# Shaping a nanobody against an MmcQ/YjbR family protein

A tryptophan on a helix is the landmark of this site, offering a broad ring for a binder to lie against. It belongs to our target, an MmcQ/YjbR family DNA-binding protein from Saccharibacillus. Every structure and binding effect described here is computed, not measured.

Target sequence: MTDEWIRETCLELPGTEAFLKEEWGSLLYRIGGKYFAMRGTDNEGRQILTLKCDPRLAEEYRERYAQIVPGYYSNKSHWNSVLLEQGGLEPEFLRGMIRHSYELVRGGLTKKLRDELPPLPETS

Starting nanobody: QVQLQESGGGLVQPGGSLRLSCAASGDESDFLGHGWYRQSPGKQRELVATINSFGGALHVYSVKGRFTISRENAKNAWYLQMNSLKPEDTGVYYCHAEDFYGDNSWGQGTQVTVSS

Computed backbone of the complex, before any changes:
């Protein structure tokens, strides 16, 4: 997957904003001021996309896929990083991970903010 | 709701070293990244260094090779090791954190003075 594909996939989700965080060298995607995807580089120089994930599903993915590693400090394991250079993840699987992250973050917004957003398109 | 507290500032001679520390307290937080900023007299606050939640660090050119930002996960703390200090490094140093929800937290600042 290319950076352009990632950008297009994130921006297809209603109300998504792309934001360059120059201080951290990261391109972030947010809804209602809250981030759901972070494109950047880890401390080993690996190219990553970090996404929020249900904790049990996050653990299952890390066990099943070598490309999926823990994405955050020890607090509750809610985030995974996808190692983008390895390949081997289907584009539609990654699209599902991006949508999952978006839905989790959108669900945590206040009702007023959610009501001001366009409706989610139906999946599949 | 997160409180940040800097420590480690002071007076030091040119060529000397200091280690700044920032400790976070309050509610448990998922931080996207951490930073150190500084403000010299009569100037705007400027970025010095950042470290993201994955350990990736970025240092501005004027401090590259002299300063190192680091993080200690077990203590929920991050640091700025400052070596080969110069008088132009004088200023108030602020620690900064941003969470995954875009909320920013700042410390009160600690004075660093580099003078002979």
């Amino acid at each position: 997957m290319t950076d352009e594909w990632i950008r297009e996939t994130c921006l297809e989700l209603p109300g998504t904003e792309a934001f360059l965080k120059e201080e951290w060298g990261s391109l972030l995607y947010r809804i209602g001021g809250k981030y759901f995807a972070m494109r950047g580089t880890d401390n080993e120089g690996r190219q990553i996309l970090t996404l929020k994930c249900d904790p049990r599903l996050a653990e299952e993915y890390r066990e099943r896929y070598a490309q999926i590693v823990p994405g955050y400090y020890s607090n509750k394991s809610h985030w995974n990083s996808v190692l983008l250079e390895q390949g081997g993840l289907e584009p539609e699987f990654l699209r599902g991970m991006i949508r999952h992250s978006y839905e989790l973050v959108r669900g945590g917004l206040t009702k007023k903010l959610r009501d001001e957003l366009p409706p989610l398109p139906e999946t599949s | 709701q997160v409180q940040l507290q800097e420590s480690g500032g002071g007076l030091v001679q040119p060529g000397g070293s200091l280690r700044l520390s920032c400790a976070a307290s309050g509610d448990e937080s998922d931080f996207l990244g951490h930073g150190w900023y500084r403000q010299s007299p009569g100037k705007q606050r400027e970025l010095v260094a950042t470290i993201n939640s994955f350990g990736g660090a970025l240092h501005v050119y004027s401090v590259k090779g002299r300063f190192t930002i680091s993080r200690e996960n077990a203590k929920n703390a991050w640091y700025l090791q400052m070596n080969s200090l110069k008088p132009e490094d004088t200023g108030v140093y602020y620690c900064h954190a941003e969470d995954f929800y875009g909320d920013n937290s700042w410390g009160q600042g600690t004075q660093v003075t580099v003078s002979s």

Numbering runs sequentially along each chain, without an antibody scheme. At the start, all three binder loops meet target Trp24, through Leu32 in CDR1, Thr50 in CDR2 and Glu98 in CDR3. Each design is made from, and compared with, the best so far, called the parent sequence.

## S29W

Binder Ser29, in CDR1, only grazes target Tyr72 and Asn75. With tryptophan here, the design performs about like the parent sequence in silico, and serine stays. The new ring cannot be placed reliably, so contacts offer no explanation.

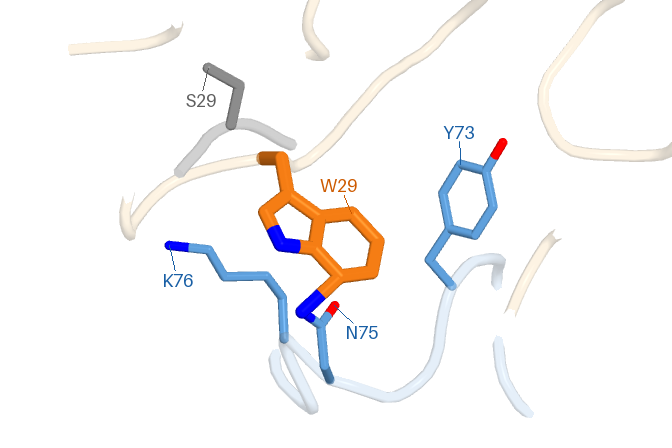
S29W, with the old side chain in gray, the new one in orange, and target Tyr73, Asn75 and Lys76 in blue. Here and below, any dashes link polar atoms that lie close in one sampled model; the text follows the consensus of the predictions, so the two can differ.

## F100I

Binder Phe100, in CDR3, rests against target Tyr72 and Trp79 and shares a backbone hydrogen bond with Tyr35. Isoleucine leaves predicted binding about level and is not kept. It retains only the Trp79 contact, while CDR1 gains contacts and CDR2 loses some. Another hydrophobic side chain can apparently stand in for the ring.

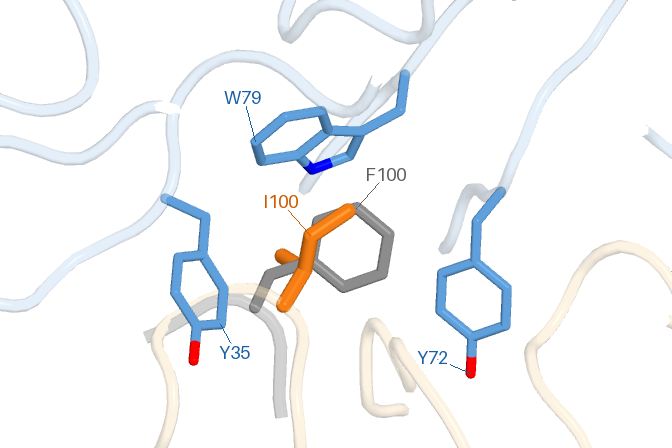
F100I with target Tyr35, Tyr72 and Trp79.

## N52T

Binder Asn52, in CDR2, lightly touches target Trp24, Ser26 and Thr41. The threonine design outperforms in silico and becomes the parent sequence. Thr52 packs against Trp24, probably because its branched, methyl-bearing side chain suits the ring better than an amide does. Binder Leu58 also reaches Trp24, and CDR1 picks up target Ser74 and Lys76.

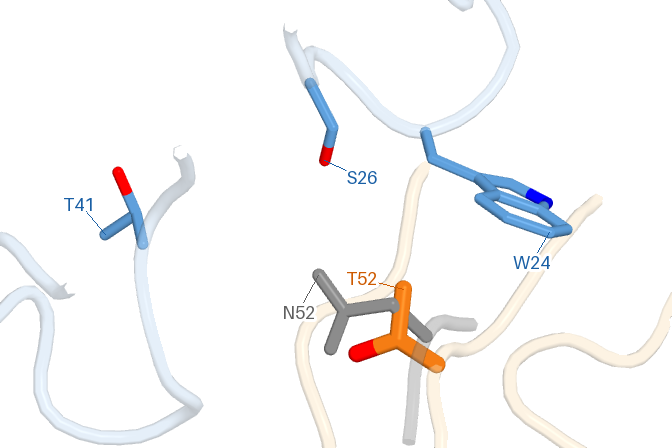
N52T with target Trp24, Ser26 and Thr41.

## G33D

Binder Gly33, in CDR1, just brushes target Trp24. With aspartate, the design is expected to be a far weaker binder, and glycine stays. No dependable pose emerges, but there may be little room for a side chain beside the ring.

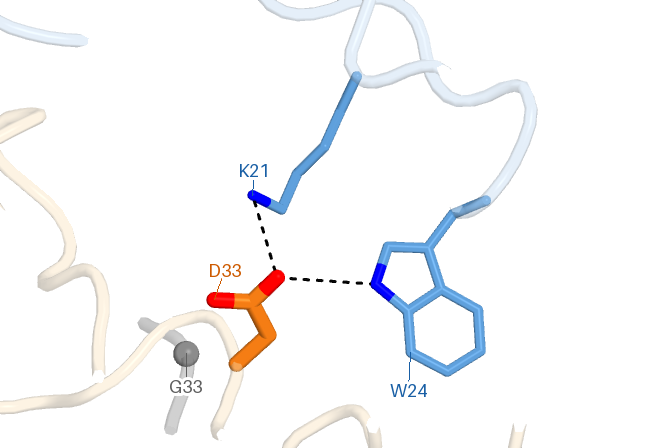
G33D with target Lys21 and Trp24.

## G33P

The same binder glycine, at the edge of target Trp24, now becomes proline. This design underperforms severely in silico and is dropped. Its pose is also uncertain. Since two very different residues fare alike, the position may need glycine's small size or backbone freedom.

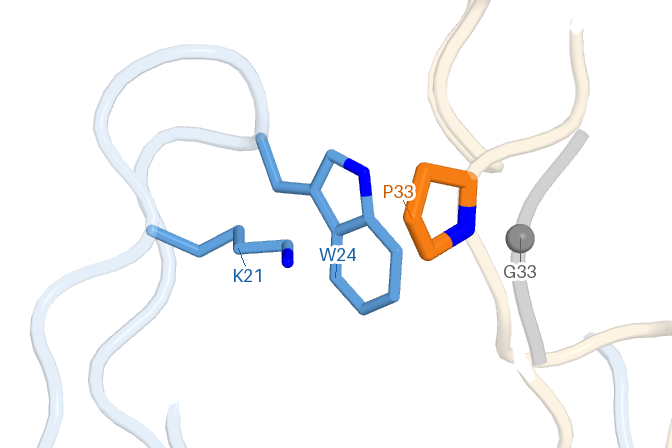
G33P with target Lys21 and Trp24.

## L32A

Binder Leu32, in CDR1, lies against target Trp24, Tyr35 and Met38. Shortened to alanine, the design is expected to be a stronger binder and becomes the parent sequence. Ala32 still meets both rings, although the Met38 contact goes, as does that between binder Leu47 and target Glu23. Leucine may be bulkier than this spot comfortably allows.

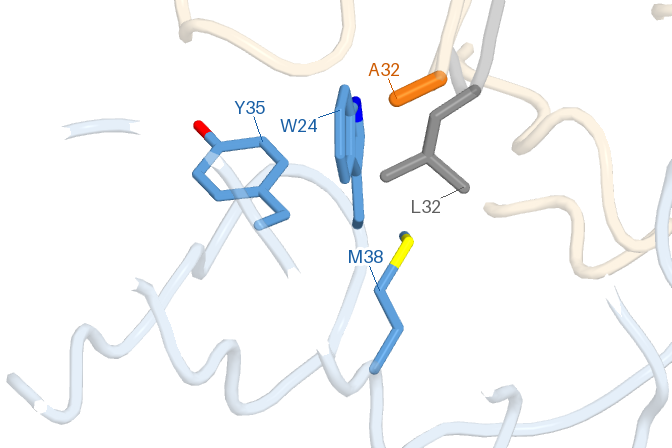
L32A with target Trp24, Tyr35 and Met38.

## Y101D

Binder Tyr101, in CDR3, leans on target Lys34. The aspartate design outperforms the parent sequence in silico and is carried forward. Asp101 keeps that packing and adds a salt bridge to the lysine, while binder Leu58 leaves target Trp24. Charge pairing is one possible reason, and removing a bulky ring is another.

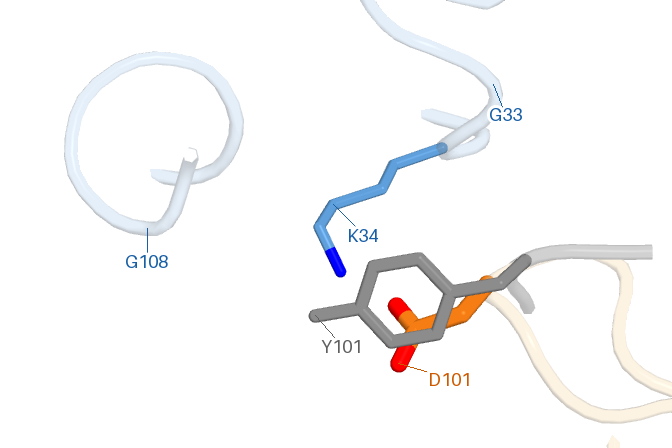
Y101D with target Gly33, Lys34 and Gly108.

## D30F

Binder Asp30, in CDR1, hydrogen-bonds to target Tyr72, Ser74 and Ser77 and packs against Tyr72 and Lys76. Phenylalanine here is expected to make a weaker binder and is not kept. The ring touches Tyr72 and Ser74 but makes none of those hydrogen bonds. It may be too large for this polar target loop.

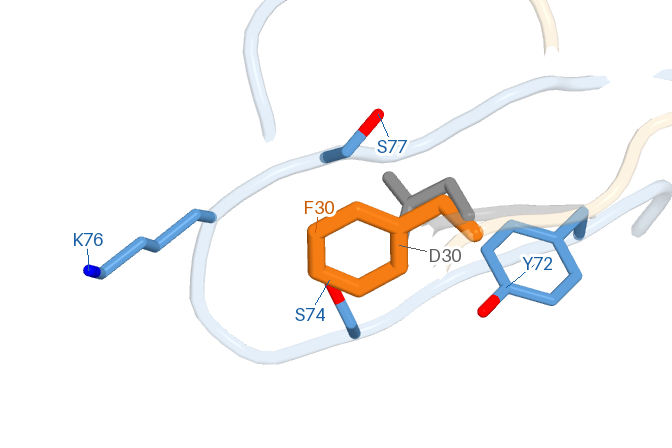
D30F with target Tyr72, Ser74, Lys76 and Ser77.

## F31W and D99I

Binder Phe31 in CDR1, which skims target Tyr72, becomes tryptophan, and binder Asp99 in CDR3, which skims target Tyr35, becomes isoleucine. The pair underperforms in silico, so neither is kept. The Trp31 backbone hydrogen-bonds to Tyr72, while Ile99 finds no lasting partner. These contacts do not explain the loss, and either change could be responsible.

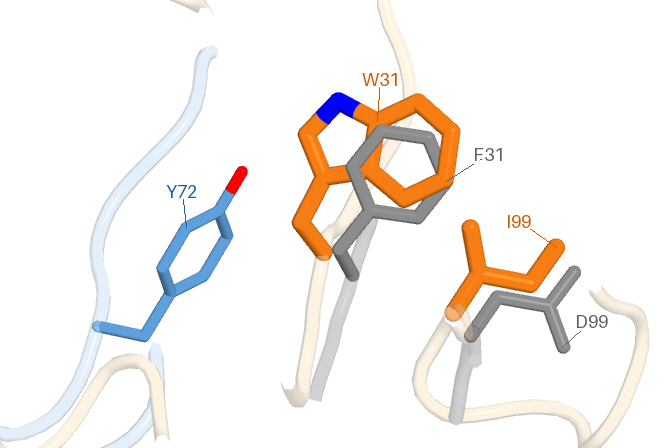
The F31W and D99I design with target Tyr72.

## F54G and D103K

Binder Phe54 in CDR2, seated on target Met38, Ile48 and Thr50, becomes glycine. Binder Asp103 in CDR3, by now without a steady target contact, becomes lysine. Together they outperform in silico, giving a new parent sequence.

Gly54 only grazes the surface, and Lys103 has no stable partner. Binder Asp30 gains target Trp79, and binder Phe100 trades packing on target Tyr72 for Tyr35, while binder Glu28 and Ser53 lose contacts. Removing the ring may let the loops resettle, but neither change can be credited alone.

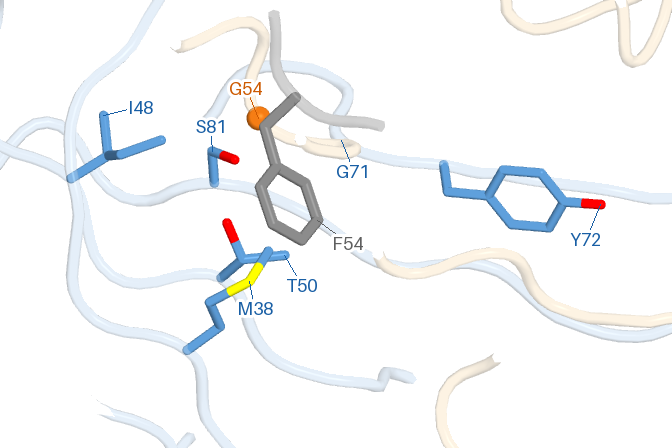
F54G with target Met38, Ile48, Thr50, Gly71, Tyr72 and Ser81.

## T52N

Binder Thr52, now against target Trp24 and Met38, returns to asparagine. The design is expected to be a weaker binder, so threonine stays. Asn52 keeps Trp24 but loses Met38, and binder Asp30 leaves target Trp79, although binder Ala32 gains packing. Threonine is thus favored in two backgrounds, plausibly for its fit to this nonpolar patch.

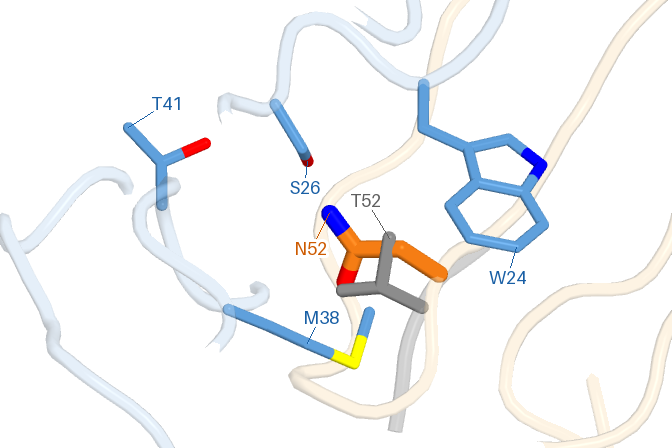
T52N with target Trp24, Ser26, Met38 and Thr41.

## G33E and D101P

Binder Gly33, beside target Trp24, becomes glutamate, and binder Asp101, salt-bridged to target Lys34, becomes proline. In silico the design underperforms by a wide margin and is discarded. Neither residue can be placed with confidence. The earlier replacements make Gly33 a suspect, though proline could also distort CDR3.

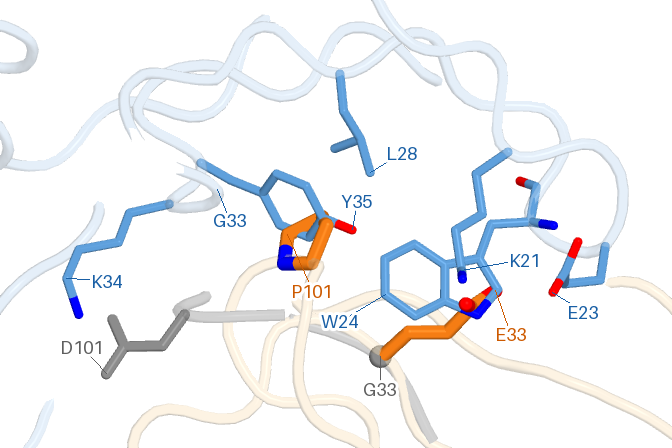
D101P and G33E, laid onto the earlier design's pose, with target residues including Lys21, Trp24, Lys34 and Tyr35.

## F100N

Binder Phe100 now packs against target Tyr35, Met38 and Trp79, keeping its backbone bond to Tyr35. With asparagine, a much weaker binder is expected, and phenylalanine stays. Asn100 makes only glancing contacts, and CDR1 loses contacts with target Tyr72 and Trp79, despite gains elsewhere. Isoleucine also lacks the backbone bond yet is tolerated in an earlier parent sequence, so lost hydrophobic packing is the likelier cause.

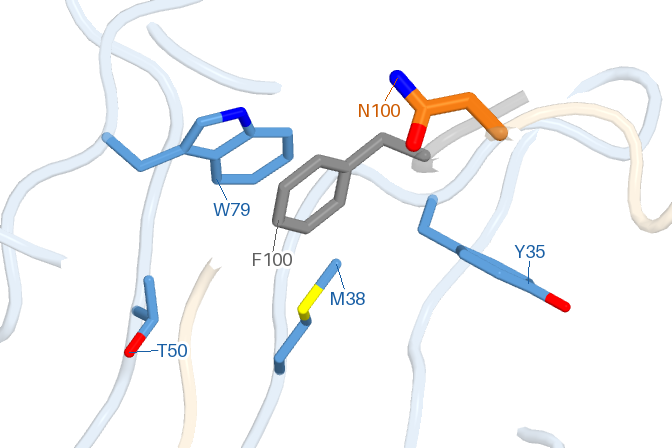
F100N with target Tyr35, Met38, Thr50 and Trp79.

## D30P

Binder Asp30 now touches target Tyr72 and Trp79 and hydrogen-bonds to Ser77 and Trp79. The proline design roughly ties in silico, leaving the parent sequence in place. Pro30 rests on Tyr72 and Ser77 without those hydrogen bonds, suggesting that they contribute little overall.

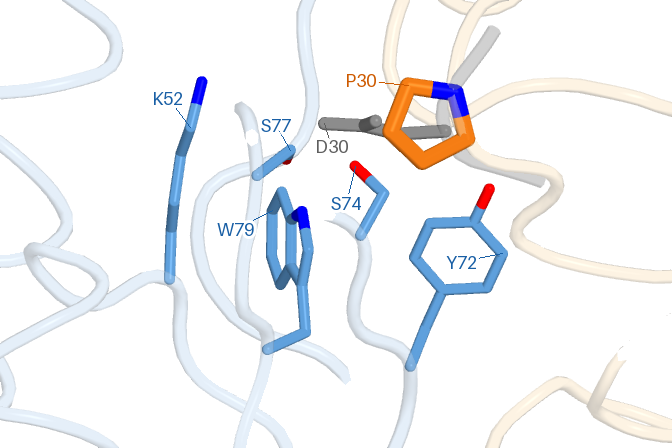
D30P with target Lys52, Tyr72, Ser74, Ser77 and Trp79.

## D101S

Binder Asp101 packs against target Lys34 and pairs with its charge. With serine, predicted binding is about unchanged, and aspartate stays. Ser101 keeps the packing without the salt bridge, so the earlier gain may owe more to removing tyrosine than to adding charge. New contacts, including a salt bridge from binder Asp30 to target Lys52, could also compensate.

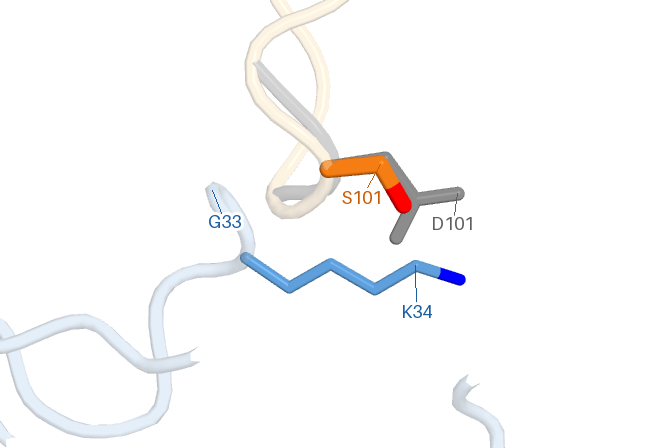
D101S with target Gly33 and Lys34.

## D30E

Binder Asp30, among target Tyr72, Ser77 and Trp79, is lengthened to glutamate. The design is expected to bind about as well as the parent sequence and is not adopted. Glu30 keeps the Tyr72 packing and Ser77 hydrogen bond but loses Trp79, which seems a dispensable partner for this position.

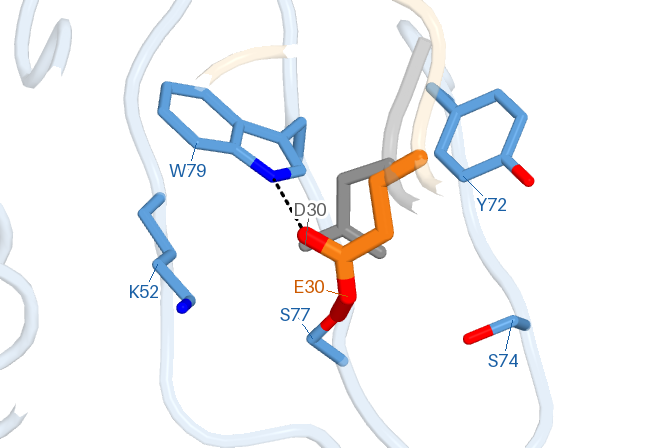
D30E with target Lys52, Tyr72, Ser74, Ser77 and Trp79.

## D30G

Glycine removes the side chain of binder Asp30, the neighbor of target Tyr72, Ser77 and Trp79. Performance in silico hardly moves, and the parent sequence stands. Gly30 merely brushes Tyr72, which gains binder Phe100 and loses its bond to binder Ser29. Since even glycine is tolerated, the phenylalanine penalty probably reflects bulk more than missing hydrogen bonds.

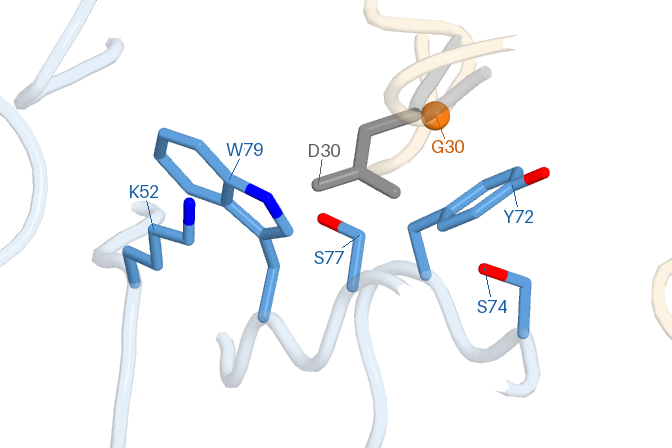
D30G with target Lys52, Tyr72, Ser74, Ser77 and Trp79.

## L58R

Binder Leu58, in CDR2, lies against target Trp24 in the current parent sequence. Arginine makes no clear difference in silico and is not kept. Arg58 touches both Trp24 and target Gly25, and its long aliphatic stem may do the leucine's job.

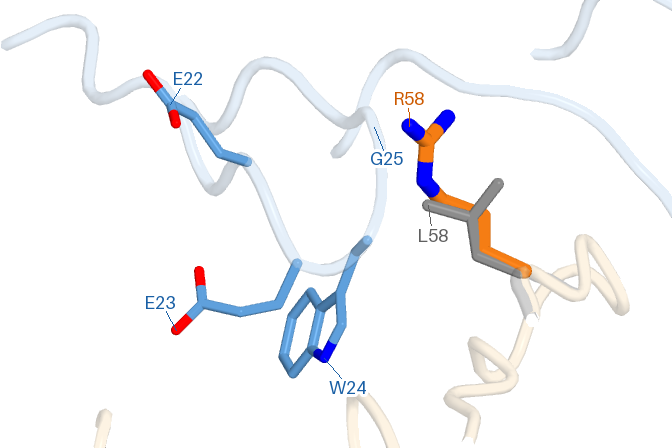
L58R with target Glu22, Glu23, Trp24 and Gly25.

## G102H

Binder Gly102, in CDR3, has faint contact with target Gly33 and Tyr35. The histidine design is expected to be a comparable binder, so glycine stays. His102 packs against Tyr35 and hydrogen-bonds to it, but the cost of shedding water from the side chain may cancel the benefit.

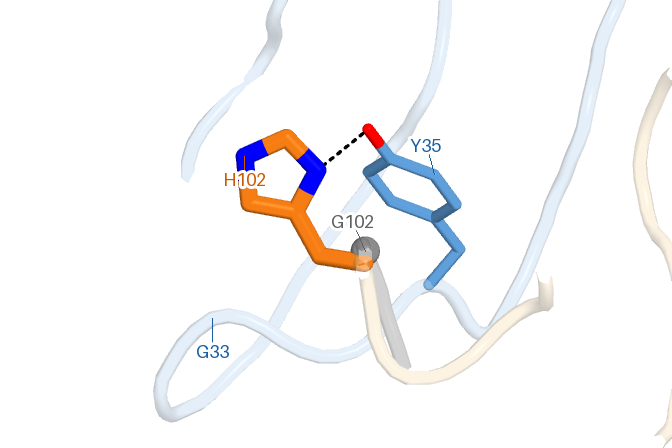
G102H with target Gly33 and Tyr35.

## The resulting design

The best design carries L32A, N52T, F54G, Y101D and D103K. It is expected to be a far stronger binder than the starting nanobody, and its interface is modelled with confidence.

Final sequence: QVQLQESGGGLVQPGGSLRLSCAASGDESDFAGHGWYRQSPGKQRELVATITSGGGALHVYSVKGRFTISRENAKNAWYLQMNSLKPEDTGVYYCHAEDFDGKNSWGQGTQVTVSS

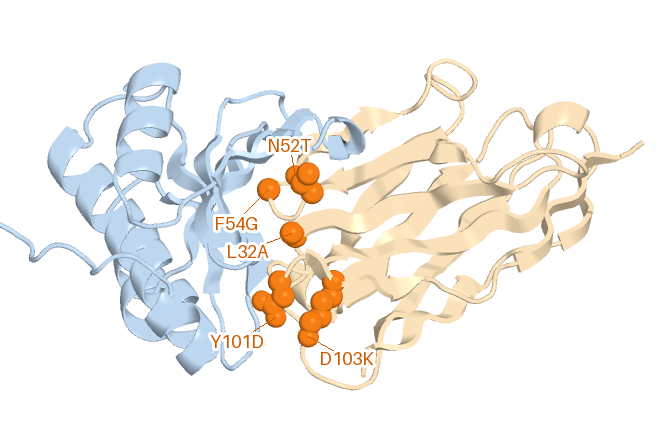
The final complex, with the target in pale blue, the binder in pale orange, and side chains that differ from the start as orange spheres.

## What this target wants from a binder

Around target Trp24, the predictions favor compact binder residues: alanine at 32, glycine at 33 and threonine at 52. Against target Tyr35, Met38 and Trp79, they favor a hydrophobic side chain at binder position 100. Beside target Lys34, a small polar residue at 101 serves, whether aspartate or serine. Binder Gly54 and Lys103 are supported only as a pair.

The modelled interface also includes binder Glu98 paired with target Lys21, binder Thr50 bonded to the backbone of target Glu23, and backbone bonds from binder Gly55 and Gly56 to target Asn43 and Thr41. No design tests these positions.

The predictions argue against replacing binder Gly33, putting asparagine at 52 or 100, or placing a bulky ring at the otherwise tolerant position 30. Overall they appear to favor a close, uncrowded fit, and an added contact does not by itself improve a design.